Our target is a DUF4240 domain-containing protein, or possibly one domain of it.

Target sequence: MAAVADAYRVLMREIEFRRFSTEPRRPDERETWLEFLIDGVSFLDLVREAELPDALAEQKERSEEFPTEPAPLLAGDYANSTHLSAGHLLGEAPDRVPHGAEDDEYLLLGCACGIEECWALVAKIEADEDTVTWSDLRNTYRDWNYDSMGVLTFSRQEYERSLRAAFGS

Starting minibinder: GTIRRGDEIIIYKEYKVPDHGRSKEEMEEVFDAAVKMALIDAEAALRGEAEVISTRAEVEELPNGRYLLNIEFRFKERQ

Predicted structure:
């Protein structure tokens, strides 16, 4: 009986939102970004690890097709996102829906090139009384496998506390 | 970068964009989206205190399936 109950227990993860900005030399040089730490590990690093098998296979295929050209390894080719609202991160409505994403998918990481329409890492975000979940992680321009990431489940209270701390006042 | 000249504000953005296997036609869609996104970001940085009066975008092909996208926005401060 206890073993069956343990088999259905949802593993809660800890999340921290960290907001960074650079000191501007000029007004347009201020950069603000939002980093996600999942159990103390950068979400971007977790995504890179999850994508690595598919990215290596792609790199190998391109190298074999074009042996005289360096083939890039594209795992983790994202930047931490900017301009994400608390409402977006609580799954209330996406701030915007980049090309290749569905209207119920939430951007978490934009392309390292700076253009989210190039590609993005998206997820479904749902919040109820007690939890917030990130599920169905997906790259908007690849059919890469994210099964190793599973469903990320957070305490809603902890999630909101971290959001308040990151968005300040 | 940003340059202020009288009541005009000029904002420059530069992106180095991989094609990720896209055709040139598909890349034009990415560039169009980048210009729209960059304008939204520029307007937010100016807190709605200026109105865009021109937009220019130039694309240069680079080796290895990459592009250099340069965007220039000119704004005039609102009265």
């Amino acid at each position: 009986m206890a073993a069956v109950a343990d088999a259905y227990r949802v593993l809660m993860r800890e999340i921290e939102f960290r907001r960074f900005s650079t000191e501007p030399r000029r007004p347009d040089e201020r950069e603000t970004w939002l980093e996600f730490l999942i159990d103390g590990v950068s979400f971007l690093d977790l995504v890179r690890e999850a994508e690595l098998p598919d990215a290596l296979a792609e790199q190998k295929e391109r190298s074999e097709e074009f042996p005289t050209e360096p083939a890039p390894l594209l795992a983790g080719d994202y930047a931490n996102s900017t301009h994400l609202s608390a409402g977006h991160l609580l799954g209330e409505a996406p701030d915007r829906v980049p090309h290749g994403a569905e209207d119920d998918e939430y951007l978490l990481l934009g392309c390292a090139c700076g253009i989210e329409e190039c590609w993005a890492l998206v997820a479904k975000i749902e919040a109820d009384e007690d939890t917030v979940t990130w599920s169905d992680l997906r790259n908007t321009y690849r059919d890469w496998n994210y099964d190793s990431m599973g469903v990320l489940t957070f305490s809603r209270q902890e999630y909101e506390r971290s959001l308040r701390a990151a968005f300040g006042s | 970068g940003t340059i202020r000249r009288g009541d005009e504000i000029i904002i420059y953005k530069e992106y180095k964009v991989p094609d990720h296997g896209r055709s040139k036609e598909e890349m034009e869609e990415v560039f169009d989206a980048a210009v729209k996104m960059a304008l939204i970001d520029a307007e937010a940085a100016l807190r709605g205190e200026a109105e865009v009066i021109s937009t220019r975008a130039e694309v240069e092909e680079l080796p290895n399936g990459r592009y250099l996208l340069n965007i220039e926005f000119r704004f005039k401060e609102r009265q």

The structures and the effects we'll discuss all come from computation, and none has been measured.

## A34L

We begin in the binder's first helix, where A34 rests against the target's I115. A34L is predicted to make binding far worse. The variant has no reliable docking position, so I can only infer that leucine is too big here. The starting design remains the running best.

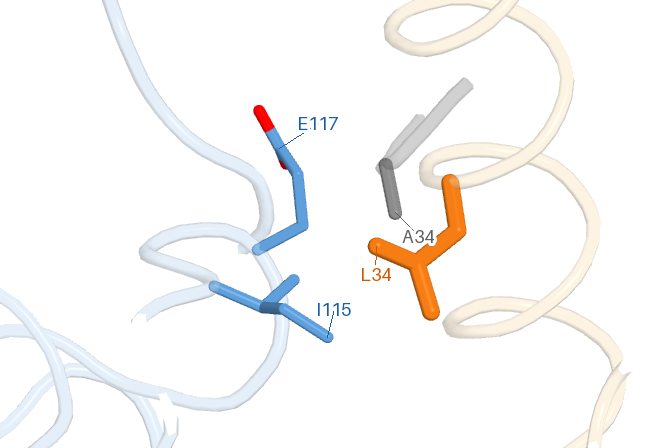
A34L beside target I115 and E117, with the old side chain gray, the new one orange and target residues blue. Throughout, dashed lines are the polar contacts of just the one model drawn; the text counts only contacts that most of the models share.

## M37R

One turn along, M37 touches target I115 and E116. With M37R, predicted binding improves, giving us a new running best. The arginine lies against target R96 and forms a salt bridge with E117, while binder H20 gains a hydrogen bond to target D77. A positive charge probably suits this acidic loop.

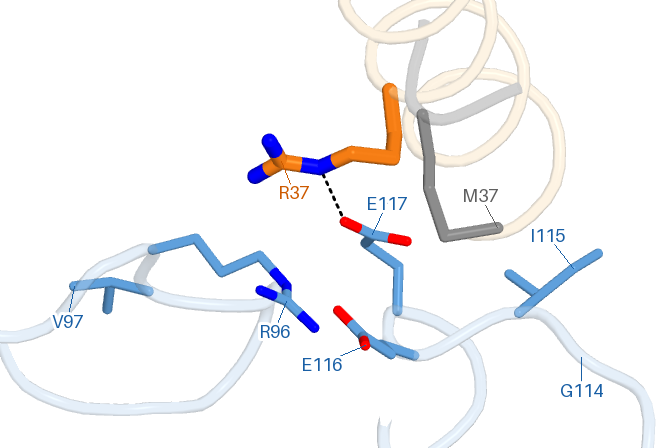
M37R with target R96 and the stretch from G114 to E117.

## R22L

The binder's loop residue R22 touches target C118 and Y141 and hydrogen-bonds to the C118 backbone. In the R22L variant, the modelled hold is weaker. Leucine keeps only the Y141 contact, probably because it lacks both arginine's reach and its hydrogen-bond donors. We keep R22.

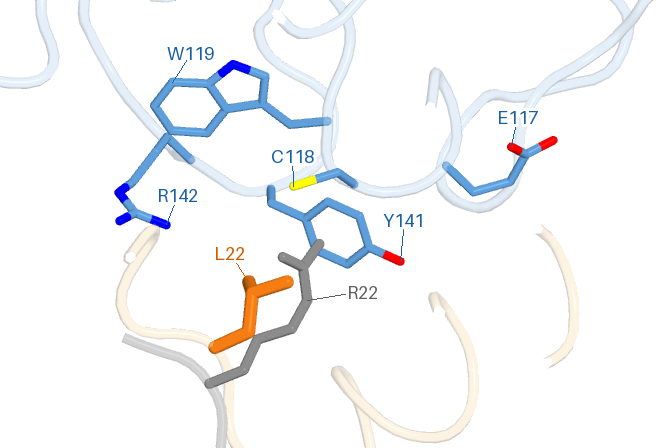
R22L near target C118, W119 and Y141.

## V30Y

Back in the first helix, V30 sits against target C118. V30Y is predicted to reduce affinity sharply, and we drop it. No convincing complex emerges; my inference is that the ring cannot fit where valine did.

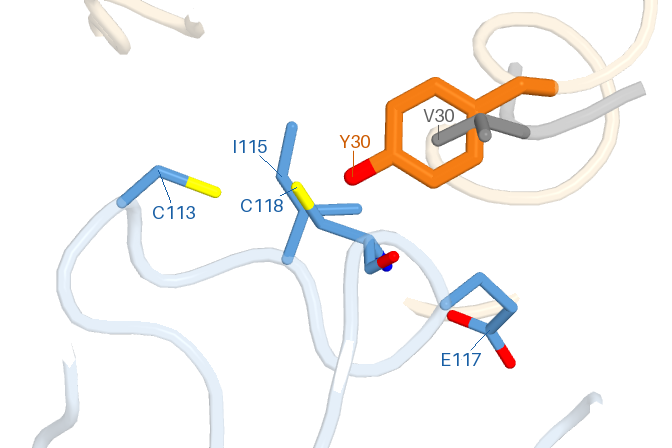
V30Y facing target C113, I115, E117 and C118.

## K16R/V17L/R22V/R37G

In the binder's second strand, K16 grazes target C113 and V17 touches I115. R22 holds the target's C118 backbone, and R37 pairs with its E117. I'd call K16R/V17L/R22V/R37G a heavy loser for predicted binding, so the running best stands. The binder's placement becomes uncertain. Removing both interface arginines is a plausible cause, but we cannot separate the four mutations.

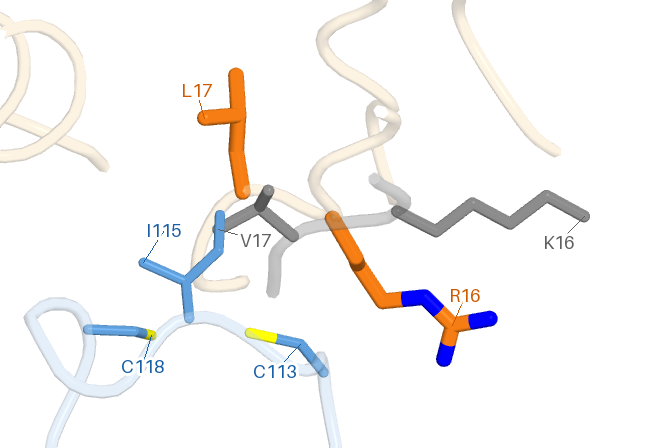
K16R and V17L laid onto the earlier design's pose, near target C113, I115 and C118.

## R22Q

R22Q puts a polar amide in place of the arginine that meets target C118 and Y141. The computed hold is looser, and R22 stays. Glutamine preserves the backbone hydrogen bond but, like leucine, loses the packing against C118. So that bond alone seems insufficient, and arginine's length or charge probably matters too.

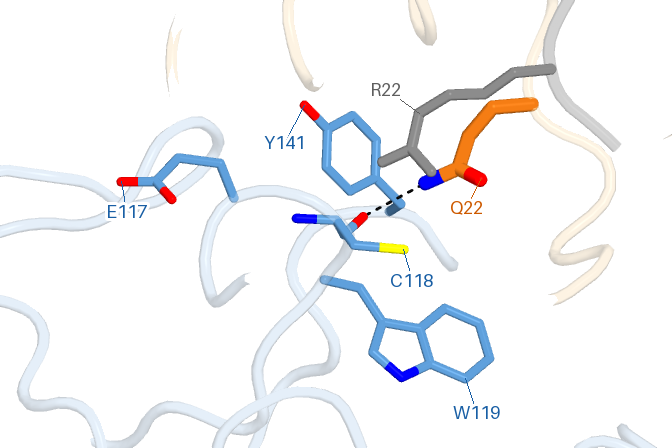
R22Q beside target E117, C118, W119 and Y141.

## K16R/V30F

Binder K16 only brushes target C113, while V30 nestles against C118. K16R/V30F is expected to bind far worse, and we leave it behind. There is no dependable structure to inspect. The resemblance to V30Y points toward the aromatic ring, although K16R has not been tested alone.

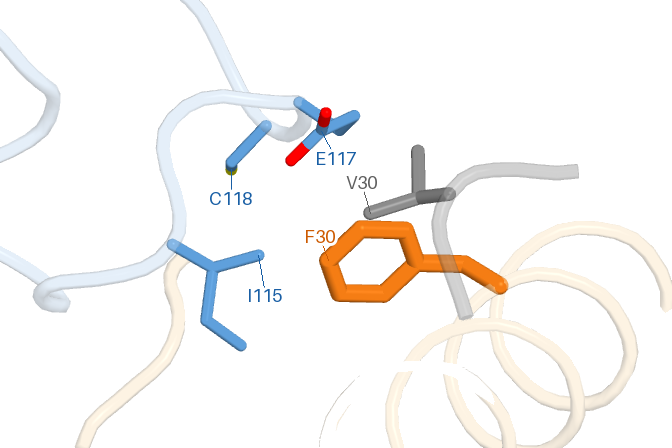
V30F near target I115, E117 and C118.

## V17I/E28D

V17 touches target I115, whereas E28, in the binder's first helix, has no lasting partner. With V17I/E28D, predicted binding deteriorates, and neither mutation is kept. Isoleucine only skims target C113, I115 and C118, and binder Y15 loses target G114. The extra methyl may unsettle the strand, though E28D could contribute.

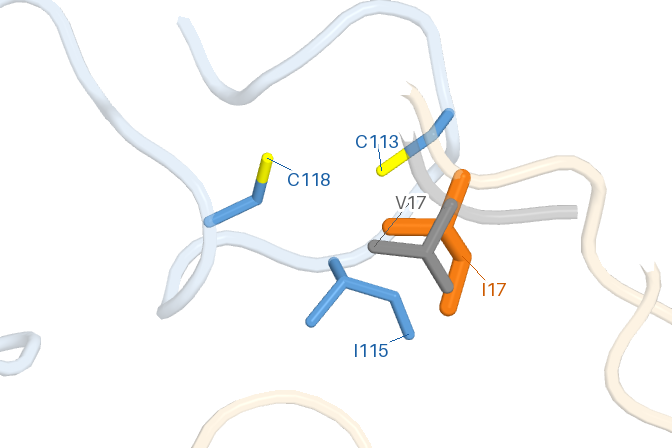
V17I opposite target C113, I115 and C118.

## P18Y/G65R

P18, in the binder's second strand, touches target C113, and its loop residue G65 makes no regular contact. In the P18Y/G65R variant, the predicted hold is stronger, and this becomes the running best. Tyrosine lies against target P72 and L74, while arginine forms a salt bridge with target E69 despite nearby R62. Binder D41 also pairs with target R96, and binder R37 with E116. The broader interface probably helps, but neither mutation can claim the credit alone.

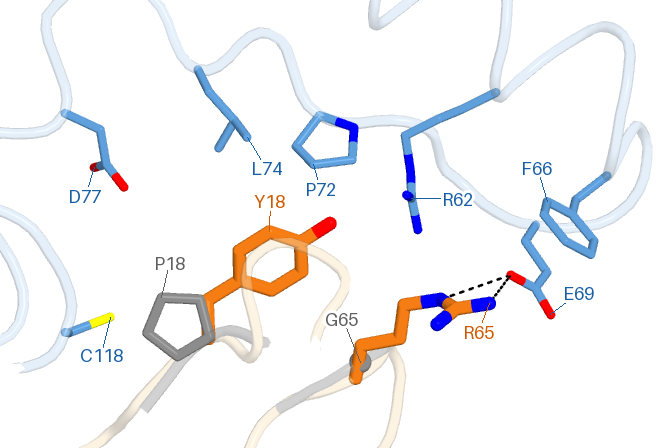
P18Y/G65R with target R62, F66, E69, P72 and L74.

## V17I

Now we see V17I by itself, in a design where valine only lightly meets target C113, I115 and C118. It comes out as affinity-reducing in the prediction, so valine stays. Isoleucine actually packs more fully against C113 and I115, while binder N64 loses target P70. The local contacts don't explain the decline; perhaps the added bulk shifts the binder.

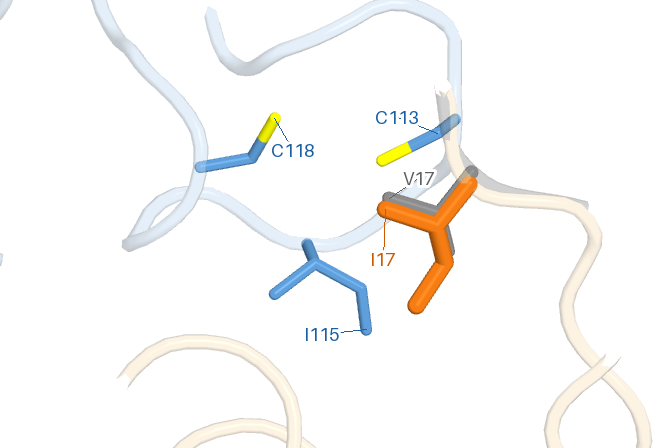
V17I alongside target C113, I115 and C118.

## Y18P/A45E

Binder Y18 covers target P72 and L74, and A45, in the first helix, has no stable partner. I'd call Y18P/A45E a major loser for modelled binding, and we discard it. Proline returns to target C113, leaving the P72 and L74 patch, and the glutamate just reaches target R26. This suggests the tyrosine is valuable, with A45E as a confounder.

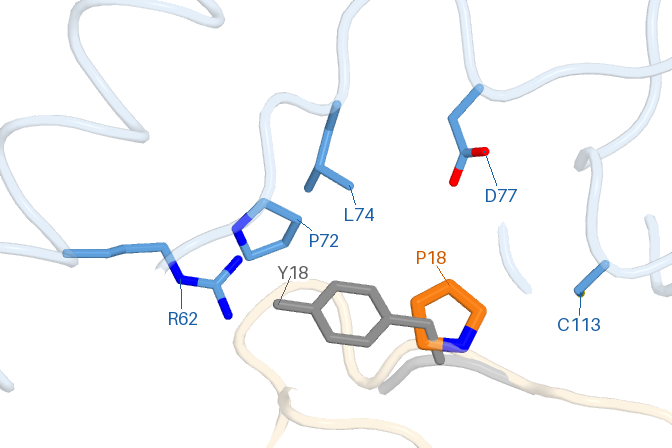
Y18P near target R62, P72, L74 and C113.

## E49N

E49 sits in a binder loop with no persistent target contact. With E49N, the predicted hold is neither tighter nor looser, and the running best stands. Asparagine finds no partner either, which probably explains the indifference. Binder R37 loses its salt bridge to target E116, apparently at little cost.

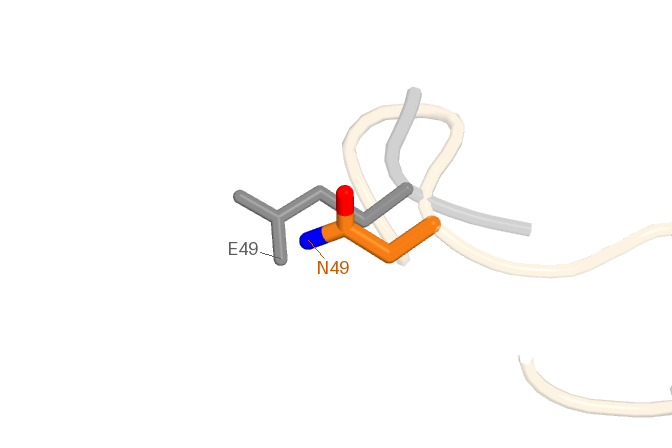
E49N, with no target residue close enough to draw.

## D41Q/A42D/E51R/N70S

D41, in the binder's first helix, forms a salt bridge with target R96. Its neighbor A42 and the strand residues E51 and N70 make no consistent target contact. D41Q/A42D/E51R/N70S is predicted to bind better, and all four mutations go forward.

Glutamine gives up the salt bridge and only grazes target H83 and R96; the other three still have no partner. Elsewhere, binder V17 settles against target I115 and C118, V30 moves from C118 to E117, and R37 no longer brings its charge close to R96. A subtle reseating may explain the gain, but no single mutation is isolated.

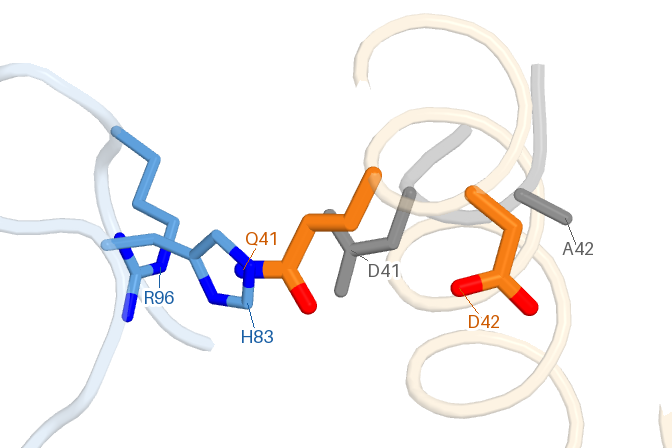
D41Q and A42D with target H83 and R96.

## T2S/A34I

T2, in the binder's first strand, skims target R26 and D28, while A34 now touches both I115 and E117. With T2S/A34I, computed binding deteriorates steeply, so we keep the running best. As with A34L, no trustworthy arrangement appears. Crowding at position 34 would explain both results, though T2S may play a part.

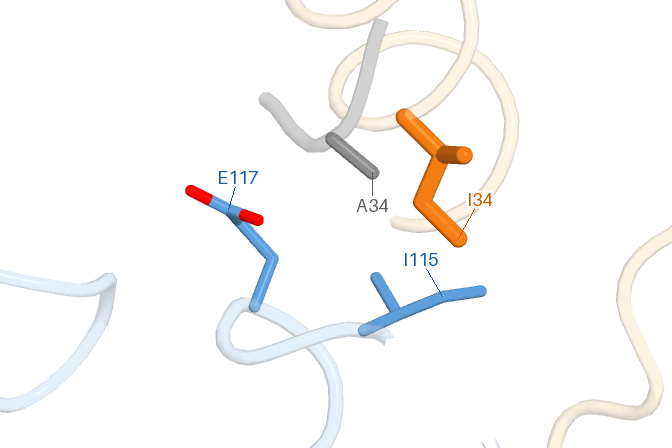
A34I against target I115 and E117.

## E26Y/A33R

In the binder's first helix, E26 brushes target Y141 and A33 rests on E117. In the E26Y/A33R variant, the expected hold is much weaker, and we pass it over. Yet tyrosine hydrogen-bonds to target H99, and arginine bonds to the target's V97 backbone and pairs with E117. Meanwhile, binder V17 and F31 lose target I115, and binder H20 loses C118. The larger side chains may gain their new partners by disturbing the central packing.

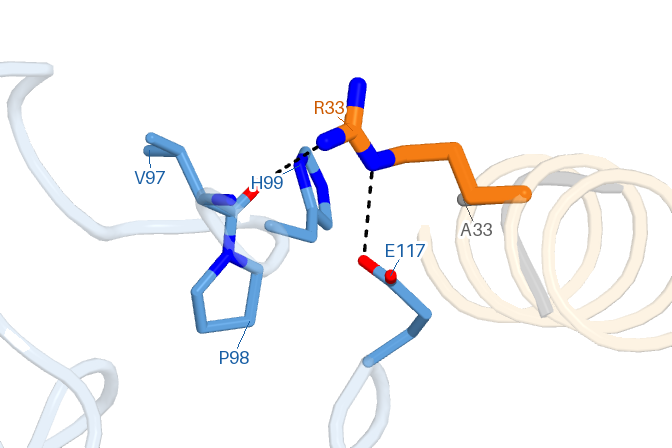
A33R among target V97, P98, H99 and E117.

## R65E

Binder R65 touches target F66 and pairs with E69, close to the positive R62. R65E is predicted to be strongly affinity-reducing, so arginine stays. Glutamate pairs with R62 instead, but loses F66 and brings its negative charge near E69. Evidently one salt bridge need not replace another; this site seems to prefer arginine's charge and long packing surface.

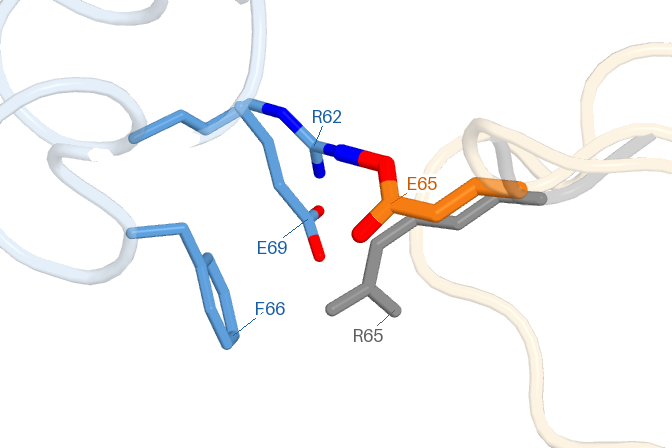
R65E near target R62, F66 and E69.

## What this target wants

The best design overall carries P18Y/M37R/D41Q/A42D/E51R/G65R/N70S. It is predicted to bind far better than the start, with a confidently modelled interface.

Final sequence: GTIRRGDEIIIYKEYKVYDHGRSKEEMEEVFDAAVKRALIQDEAALRGEARVISTRAEVEELPNRRYLLSIEFRFKERQ

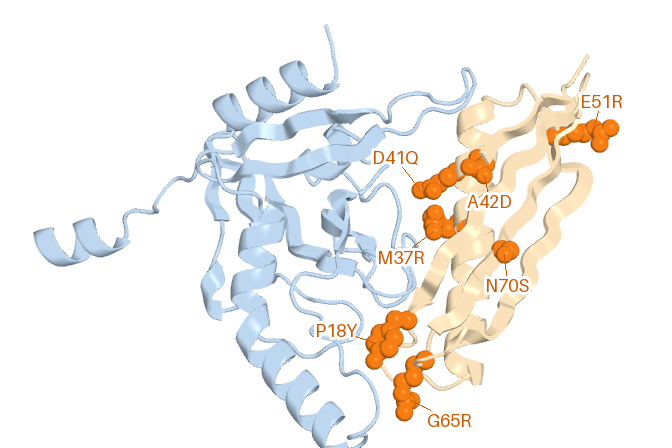
The final complex, with the target pale blue, the binder pale orange and side chains that differ from the start as orange spheres.

The predictions favor a close fit around the target's loop from C113 to W119. Binder Y15, V17 and F31 supply hydrophobic packing around I115, with valine preferred over isoleucine at 17. On the helix, they favor compact side chains: valine at 30, alanine at 34 and probably alanine at 33. Binder H20, which was never varied, lies against target L74, C118, W119 and Y141.

Around that center, they favor three binder arginines: R22 for target C118 and Y141, R37 for E117, and R65 for F66 and E69. Tyrosine at 18 appears useful too, covering target P72 and L74 and hydrogen-bonding to R62.

What the predictions argue against is extra bulk facing the central loop, a shorter neutral residue at 22, an acid at 65, and new polar contacts that come at the expense of packing on target I115 and C118.